Scientist: The target is a bacterial HTH cro/C1-type domain-containing protein, possibly just one domain of it.

Target sequence: MANKVKLIPFSQIEKRWMKNPEFRRIIKEREPYFNVVRQLVKERIKQKRTQEYMAKKTGLRQEAISAMESLRREPQLSTLYKYATALGVKVLKLS

Starting minibinder: QSEFEEEILAQFNELLQSNSPAAFQQALELARILPASTFAAFFPIPVDEDGDEEDVEAYAEQRKGRLIALLRELAAAPRRRQ

Here is the predicted structure of the unmutated complex.
């Protein structure tokens, strides 16, 4: 019989991490930012706008849009504002 | 999913359970070579809510990026005293 490696689901791993005070501090500081970006990307997709459209509308480079959306790079507040304005978004939940 | 990716993901999964900065640094390096779709495949909840194939990839990339950002913070934590 082949011994297939059993993977712990990442959700279970994150629950274990929540028992770590350092992780709780990190997630408390970072999750509001993650939530803002998540909400903006969801809204772009809902409006059926491409990243190319967003780049043209905001004056930002498409690579900057892509990096922000994928959380590879934390955007400046002005970048978030331009992005949100291009979608007509006026209110975002931090949590 | 290739047998190679499955082996790397298993190592990645084990490193995440080690709960140490050194293990998190190694996990971070492995995460960079794993495709975003691999992360979506191992989280049973689909990321596609209201989109097409491009939207599915966008959600998967964001999920990978979130994990990488968290690993970077965990790996940067001060070393534990021995």

Colleague: All structures and binding effects here are computed estimates, which experiments would have to confirm.

Scientist: The first round makes p.Tyr59Gln, p.Leu70Asn and p.Ala77Val in the binder. What happens?

Colleague: Together they are predicted to strengthen binding, and all carry forward. In helix 4, position 59 moves from target Ile45 to Arg38, while Asn70 keeps target Phe34 but gives up Phe23 and Ile27. Val77, in the following loop, adds target Phe23 to its Glu22 contact. Binder Glu54 gains a salt bridge to target Arg44, though bridges elsewhere disappear. No single edit can take the credit.

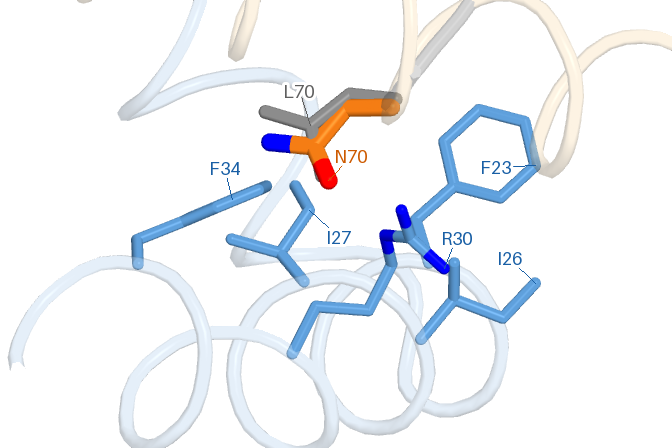
Binder edit p.Leu70Asn near target Phe23, Ile27 and Phe34, with the old side chain gray, the new one orange and target residues blue. Each close-up shows one of several predicted models, with close polar atoms joined by dashes; a bond that most other predictions lack is treated as absent in the text.

Scientist: What about p.Leu9Tyr in helix 1 with p.Phe42Arg in helix 3?

Colleague: Predicted binding is essentially unchanged, so neither is kept. Leu9 only grazed target Leu7, and Tyr9 finds no stable partner. Arg42 loses the packing and backbone hydrogen bond that Phe42 made with target Phe10. The contacts don't explain why that costs so little.

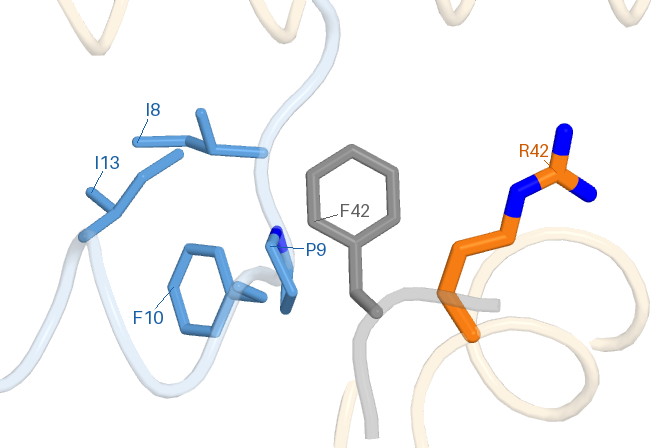
Binder edit p.Phe42Arg beside target Ile8, Pro9 and Phe10.

Scientist: And p.Asn13Tyr, p.Gln59Asn and p.Leu74Tyr?

Colleague: That design comes out far behind the best design so far in the prediction. Tyr13 keeps its hydrogen bond to the target's Ile8 backbone and packs more widely, but the shorter Asn59 hardly reaches target Arg38. In helix 4, Tyr74 trades target Trp17 for Asn20. A bulky, hydroxyl-bearing ring may suit that hydrophobic patch less well than leucine.

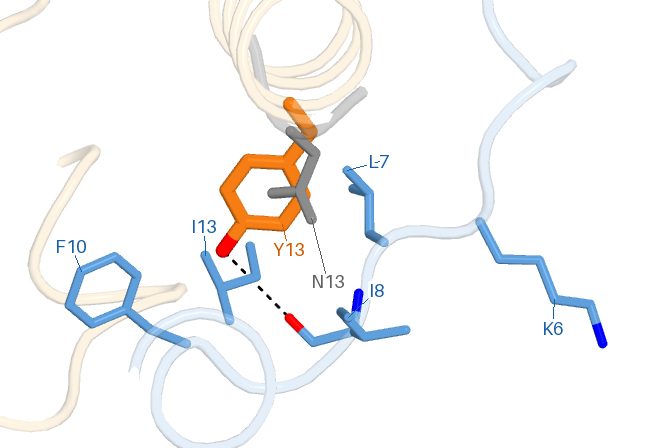
Binder edit p.Asn13Tyr with target Leu7, Ile8 and Ile13.

Scientist: How do p.Leu16Val, p.Phe24Val and p.Gln59Tyr fare?

Colleague: They are predicted to weaken binding sharply. Val16 in helix 1 still meets target Ile13 and Trp17, but Val24 in helix 2 loses the phenylalanine's contacts with target Trp17 and Phe23. Tyr59 leaves target Arg38 and just brushes Lys42. The smaller valines plausibly leave the target's aromatic rings less well covered.

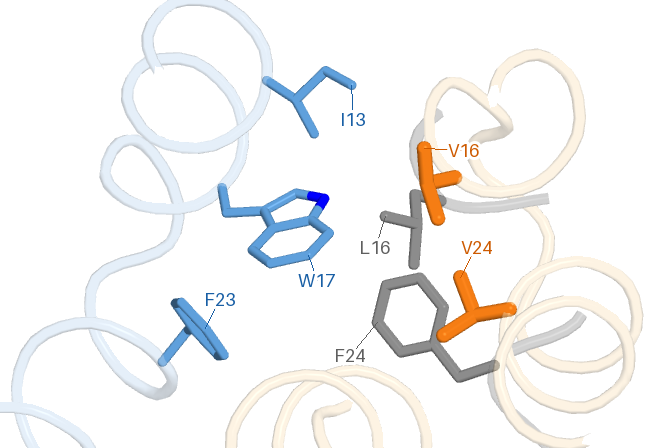
Binder edits p.Leu16Val and p.Phe24Val facing target Ile13, Trp17 and Phe23.

Scientist: Next come p.Leu9Tyr, p.Asn13Asp and p.Ala69Leu.

Colleague: This variant is predicted to bind much more weakly. Tyr9 packs against target Leu7 and Ile13, and Asp13 exchanges the hydrogen bond to target Ile8 for a salt bridge with Arg16. In helix 4, position 69 leaves target Phe34 for Arg30 and Leu71. The binder shifts as a whole, and its Phe24 loses target Trp17, so the new contacts may come at the expense of overall fit.

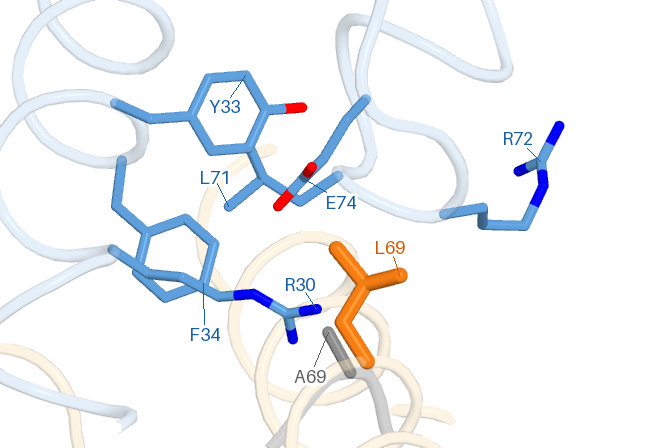
Binder edit p.Ala69Leu among target Arg30, Phe34 and Leu71.

Scientist: What follows from p.Asp52Glu, p.Glu61Lys and p.Leu71Asp?

Colleague: A large predicted weakening of binding, with no reliable placement of the binder. Previously, loop residue Asp52 lay against target Ile45, while in helix 4 Glu61 skimmed target Ser70 and Leu71 packed against target Trp17. Burying a carboxylate against tryptophan is a likely problem, though it isn't tested alone.

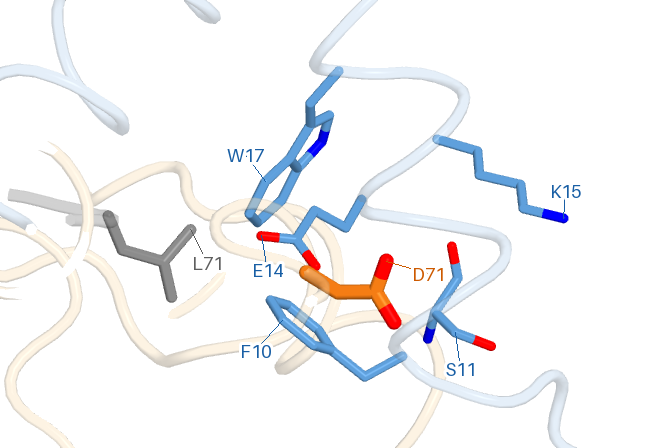
Binder edit p.Leu71Asp, overlaid on the earlier design's pose, near target Phe10, Glu14 and Trp17.

Scientist: Then p.Glu61Pro with p.Glu73Arg, both in helix 4?

Colleague: The pair comes out behind in the prediction. Pro61 sits closer against target Ser70, but proline tends to disrupt helices. Arg73 keeps target Ile26 and pairs with target Glu74, yet brings its positive charge close to target Arg30. Binder Glu54 and Asp55 also lose their salt bridges.

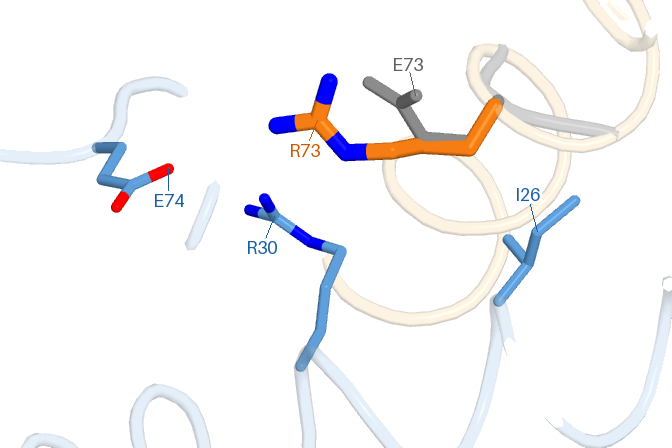
Binder edit p.Glu73Arg near target Ile26, Arg30 and Glu74.

Scientist: What do p.Glu54Met and p.Gln62Glu do in that helix?

Colleague: They are predicted to weaken binding. Met54 cannot keep the salt bridge to target Arg44 and scarcely meets Ile45. Glu62 gains a bridge to target Arg38 but loses the hydrogen bond to the target's Glu69 backbone. Glutamine's amide can donate to a backbone carbonyl, whereas a carboxylate cannot, which may matter here.

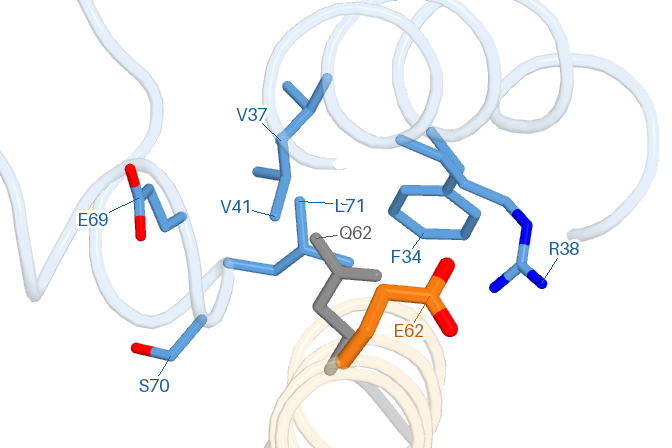
Binder edit p.Gln62Glu with target Arg38, Glu69 and Leu71.

Scientist: How about p.Gln59Tyr, p.Arg66Tyr and p.Val77Ala?

Colleague: Predicted binding is far weaker. Tyr59 still meets target Arg38, but Ala77 loses target Phe23. Tyr66, in helix 4, keeps target Phe34, adds Arg30 and Leu71, and hydrogen-bonds to Glu31. Meanwhile binder Ala69 and Asn70 both lose target Phe34, so the new ring may be displacing its neighbors.

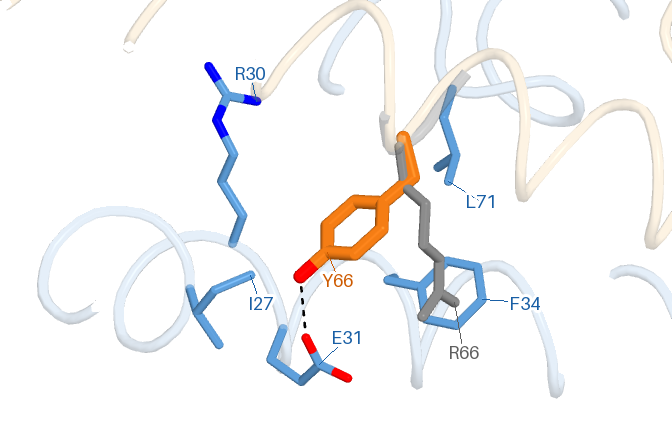
Binder edit p.Arg66Tyr among target Arg30, Glu31, Phe34 and Leu71.

Scientist: And p.Phe43Tyr, p.Gly65Trp and p.Leu74Ile?

Colleague: They come out about level in the prediction and aren't kept. Tyr43, in the loop after helix 3, retains target Phe10 and adds a hydrogen bond to Glu14. Trp65 in helix 4 covers target Ser70, Leu71 and Arg72, where glycine made little contact. Ile74 preserves leucine's hydrophobic contacts and adds target Ile27. The extra contact brings no evident gain.

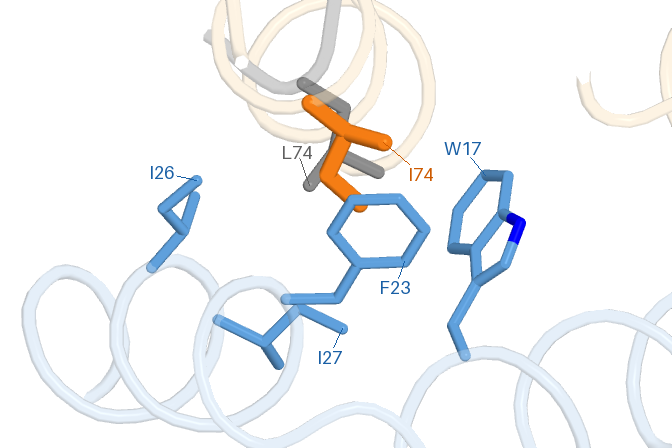
Binder edit p.Leu74Ile against target Trp17, Phe23, Ile26 and Ile27.

Scientist: What happens with p.Phe43Leu and p.Asn70Glu?

Colleague: The design falls far behind in the prediction, and its position on the target becomes uncertain. Phe43 had rested on target Phe10, and Asn70 on target Phe34. A negative charge beside that hydrophobic surface could be costly, but the two effects can't be separated.

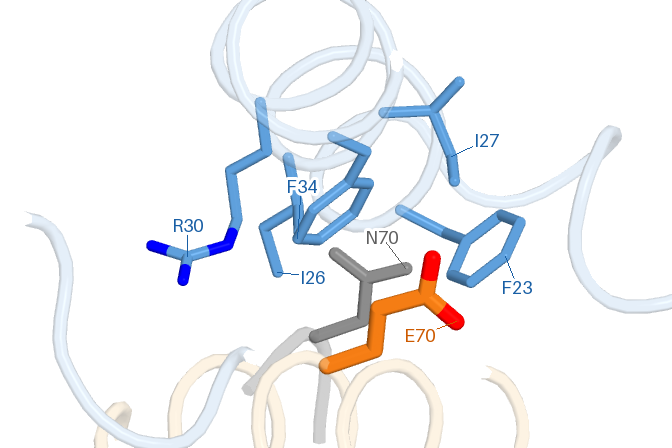
Binder edit p.Asn70Glu near target Phe23, Ile27 and Phe34.

Scientist: Now p.Phe42Leu, p.Gln59Val and p.Asn70Ser?

Colleague: That combination is predicted to bind more weakly. Leu42 keeps the backbone hydrogen bond to target Phe10 but packs against Leu7 instead. Val59 loses target Arg38, and Ser70 leaves target Phe34, only brushing Trp17 and Phe23. Those shorter side chains may loosen helix 4, whose Glu54 also loses target Arg44.

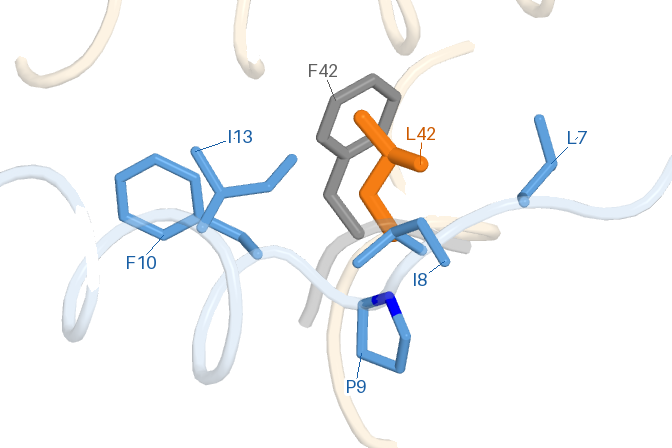
Binder edit p.Phe42Leu beside target Leu7 and Phe10.

Scientist: What about p.Phe42Leu with p.Phe43Ser?

Colleague: This pair is predicted to strengthen binding and joins the best design so far. Leu42 packs against both target Leu7 and Phe10, keeping the backbone hydrogen bond. Ser43 has little contact with target Phe10, but binder Phe12 and Phe39 now reach it. Removing bulk may let that ring settle among other binder residues.

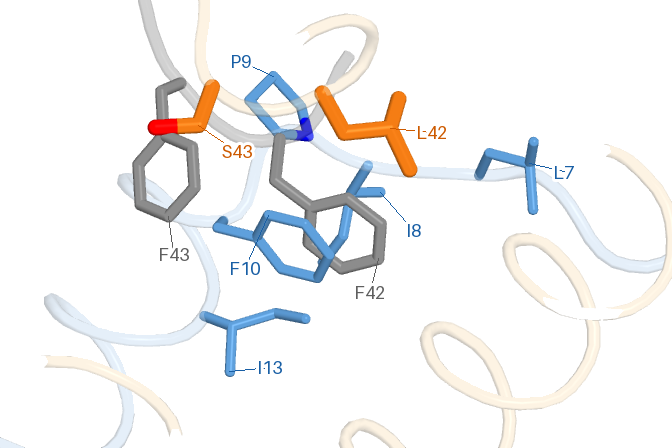
Binder edits p.Phe42Leu and p.Phe43Ser around target Leu7 and Phe10.

Scientist: From there, how do p.Gln62Ala and p.Leu71Ile fare?

Colleague: They come out behind in the prediction. Ile71 still packs against target Trp17, as leucine did. Ala62 keeps target Leu71 but loses Arg38 and the hydrogen bond to the Glu69 backbone, the more visible loss.

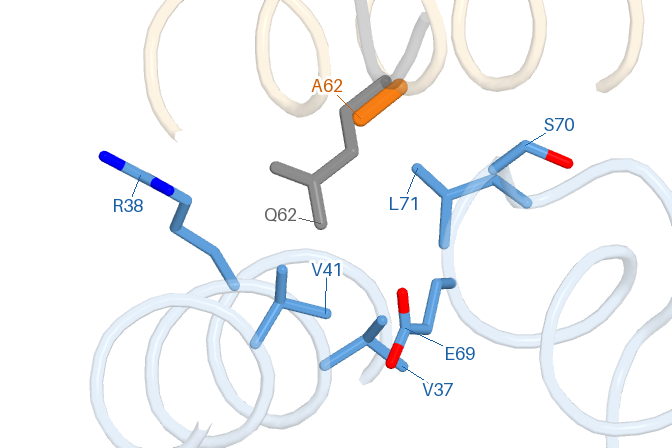
Binder edit p.Gln62Ala near target Arg38, Glu69 and Leu71.

Scientist: And p.Leu16Met with p.Gln62Ala?

Colleague: Binding is predicted to weaken greatly. Met16 retains target Phe10, Ile13 and Trp17 and adds a backbone hydrogen bond to Trp17. Ala62 gives up the same contacts as before. The shared edit suggests glutamine matters, though the contacts don't explain the larger drop.

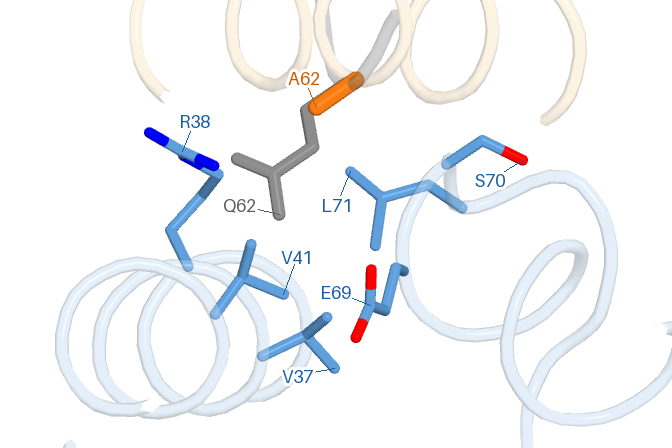
Binder edit p.Gln62Ala with target Arg38, Glu69 and Leu71.

Scientist: What do p.Phe12Leu in helix 1 and p.Leu42Glu do?

Colleague: That design is predicted to bind far more weakly. Both positions lose target Phe10, Glu42 also loses target Leu7, and the binder shifts. Charge at 42 was tolerated as arginine while Phe12 and Phe43 were present, so the trouble may be stripping too much hydrophobic cover from target Phe10.

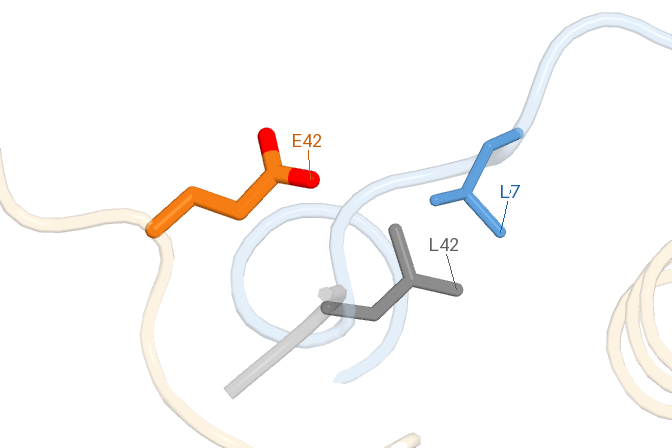
Binder edit p.Leu42Glu near target Leu7, with the old binder overlaid on the new pose.

Scientist: Which design is best overall?

Colleague: The one carrying p.Phe42Leu, p.Phe43Ser, p.Tyr59Gln, p.Leu70Asn and p.Ala77Val. It is predicted to bind much more tightly than the start, with a confidently modelled interface.

Final sequence: QSEFEEEILAQFNELLQSNSPAAFQQALELARILPASTFAALSPIPVDEDGDEEDVEAQAEQRKGRLIANLRELAAVPRRRQ

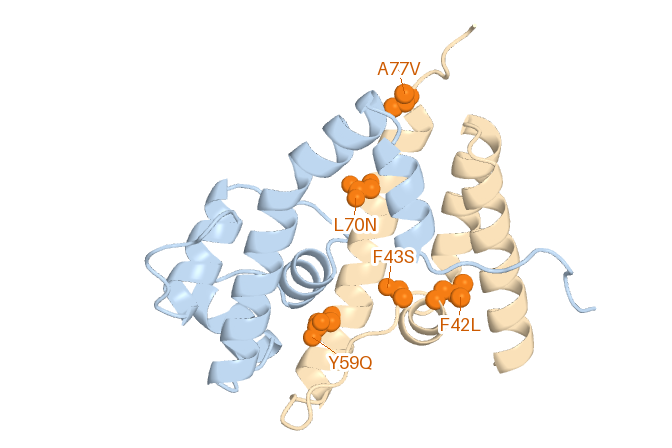
The final complex, with the target pale blue, the binder pale orange and side chains that differ from the start as orange spheres.

Scientist: So what does this target want from a binder?

Colleague: The predictions favor hydrophobic cover for the target's aromatic rings: binder Phe12, Leu16, Phe39 and Leu42 around target Phe10, with a small Ser43 alongside, and binder Phe24, Leu71, Leu74 and Val77 over target Trp17 and Phe23. They favor neutral amides at binder positions 13, 59, 62 and 70, meeting the target's Ile8 backbone, Arg38, Glu69 backbone and Phe34 respectively, and an acidic residue at 54 for target Arg44.

They disfavor designs with acids at binder 70 or 71, shorter side chains at 24, 59 or 62, or bulky replacements at 66, 69 or 74. Since the edits all came in groups, these preferences remain inferences, and added contacts alone don't reliably improve predicted binding.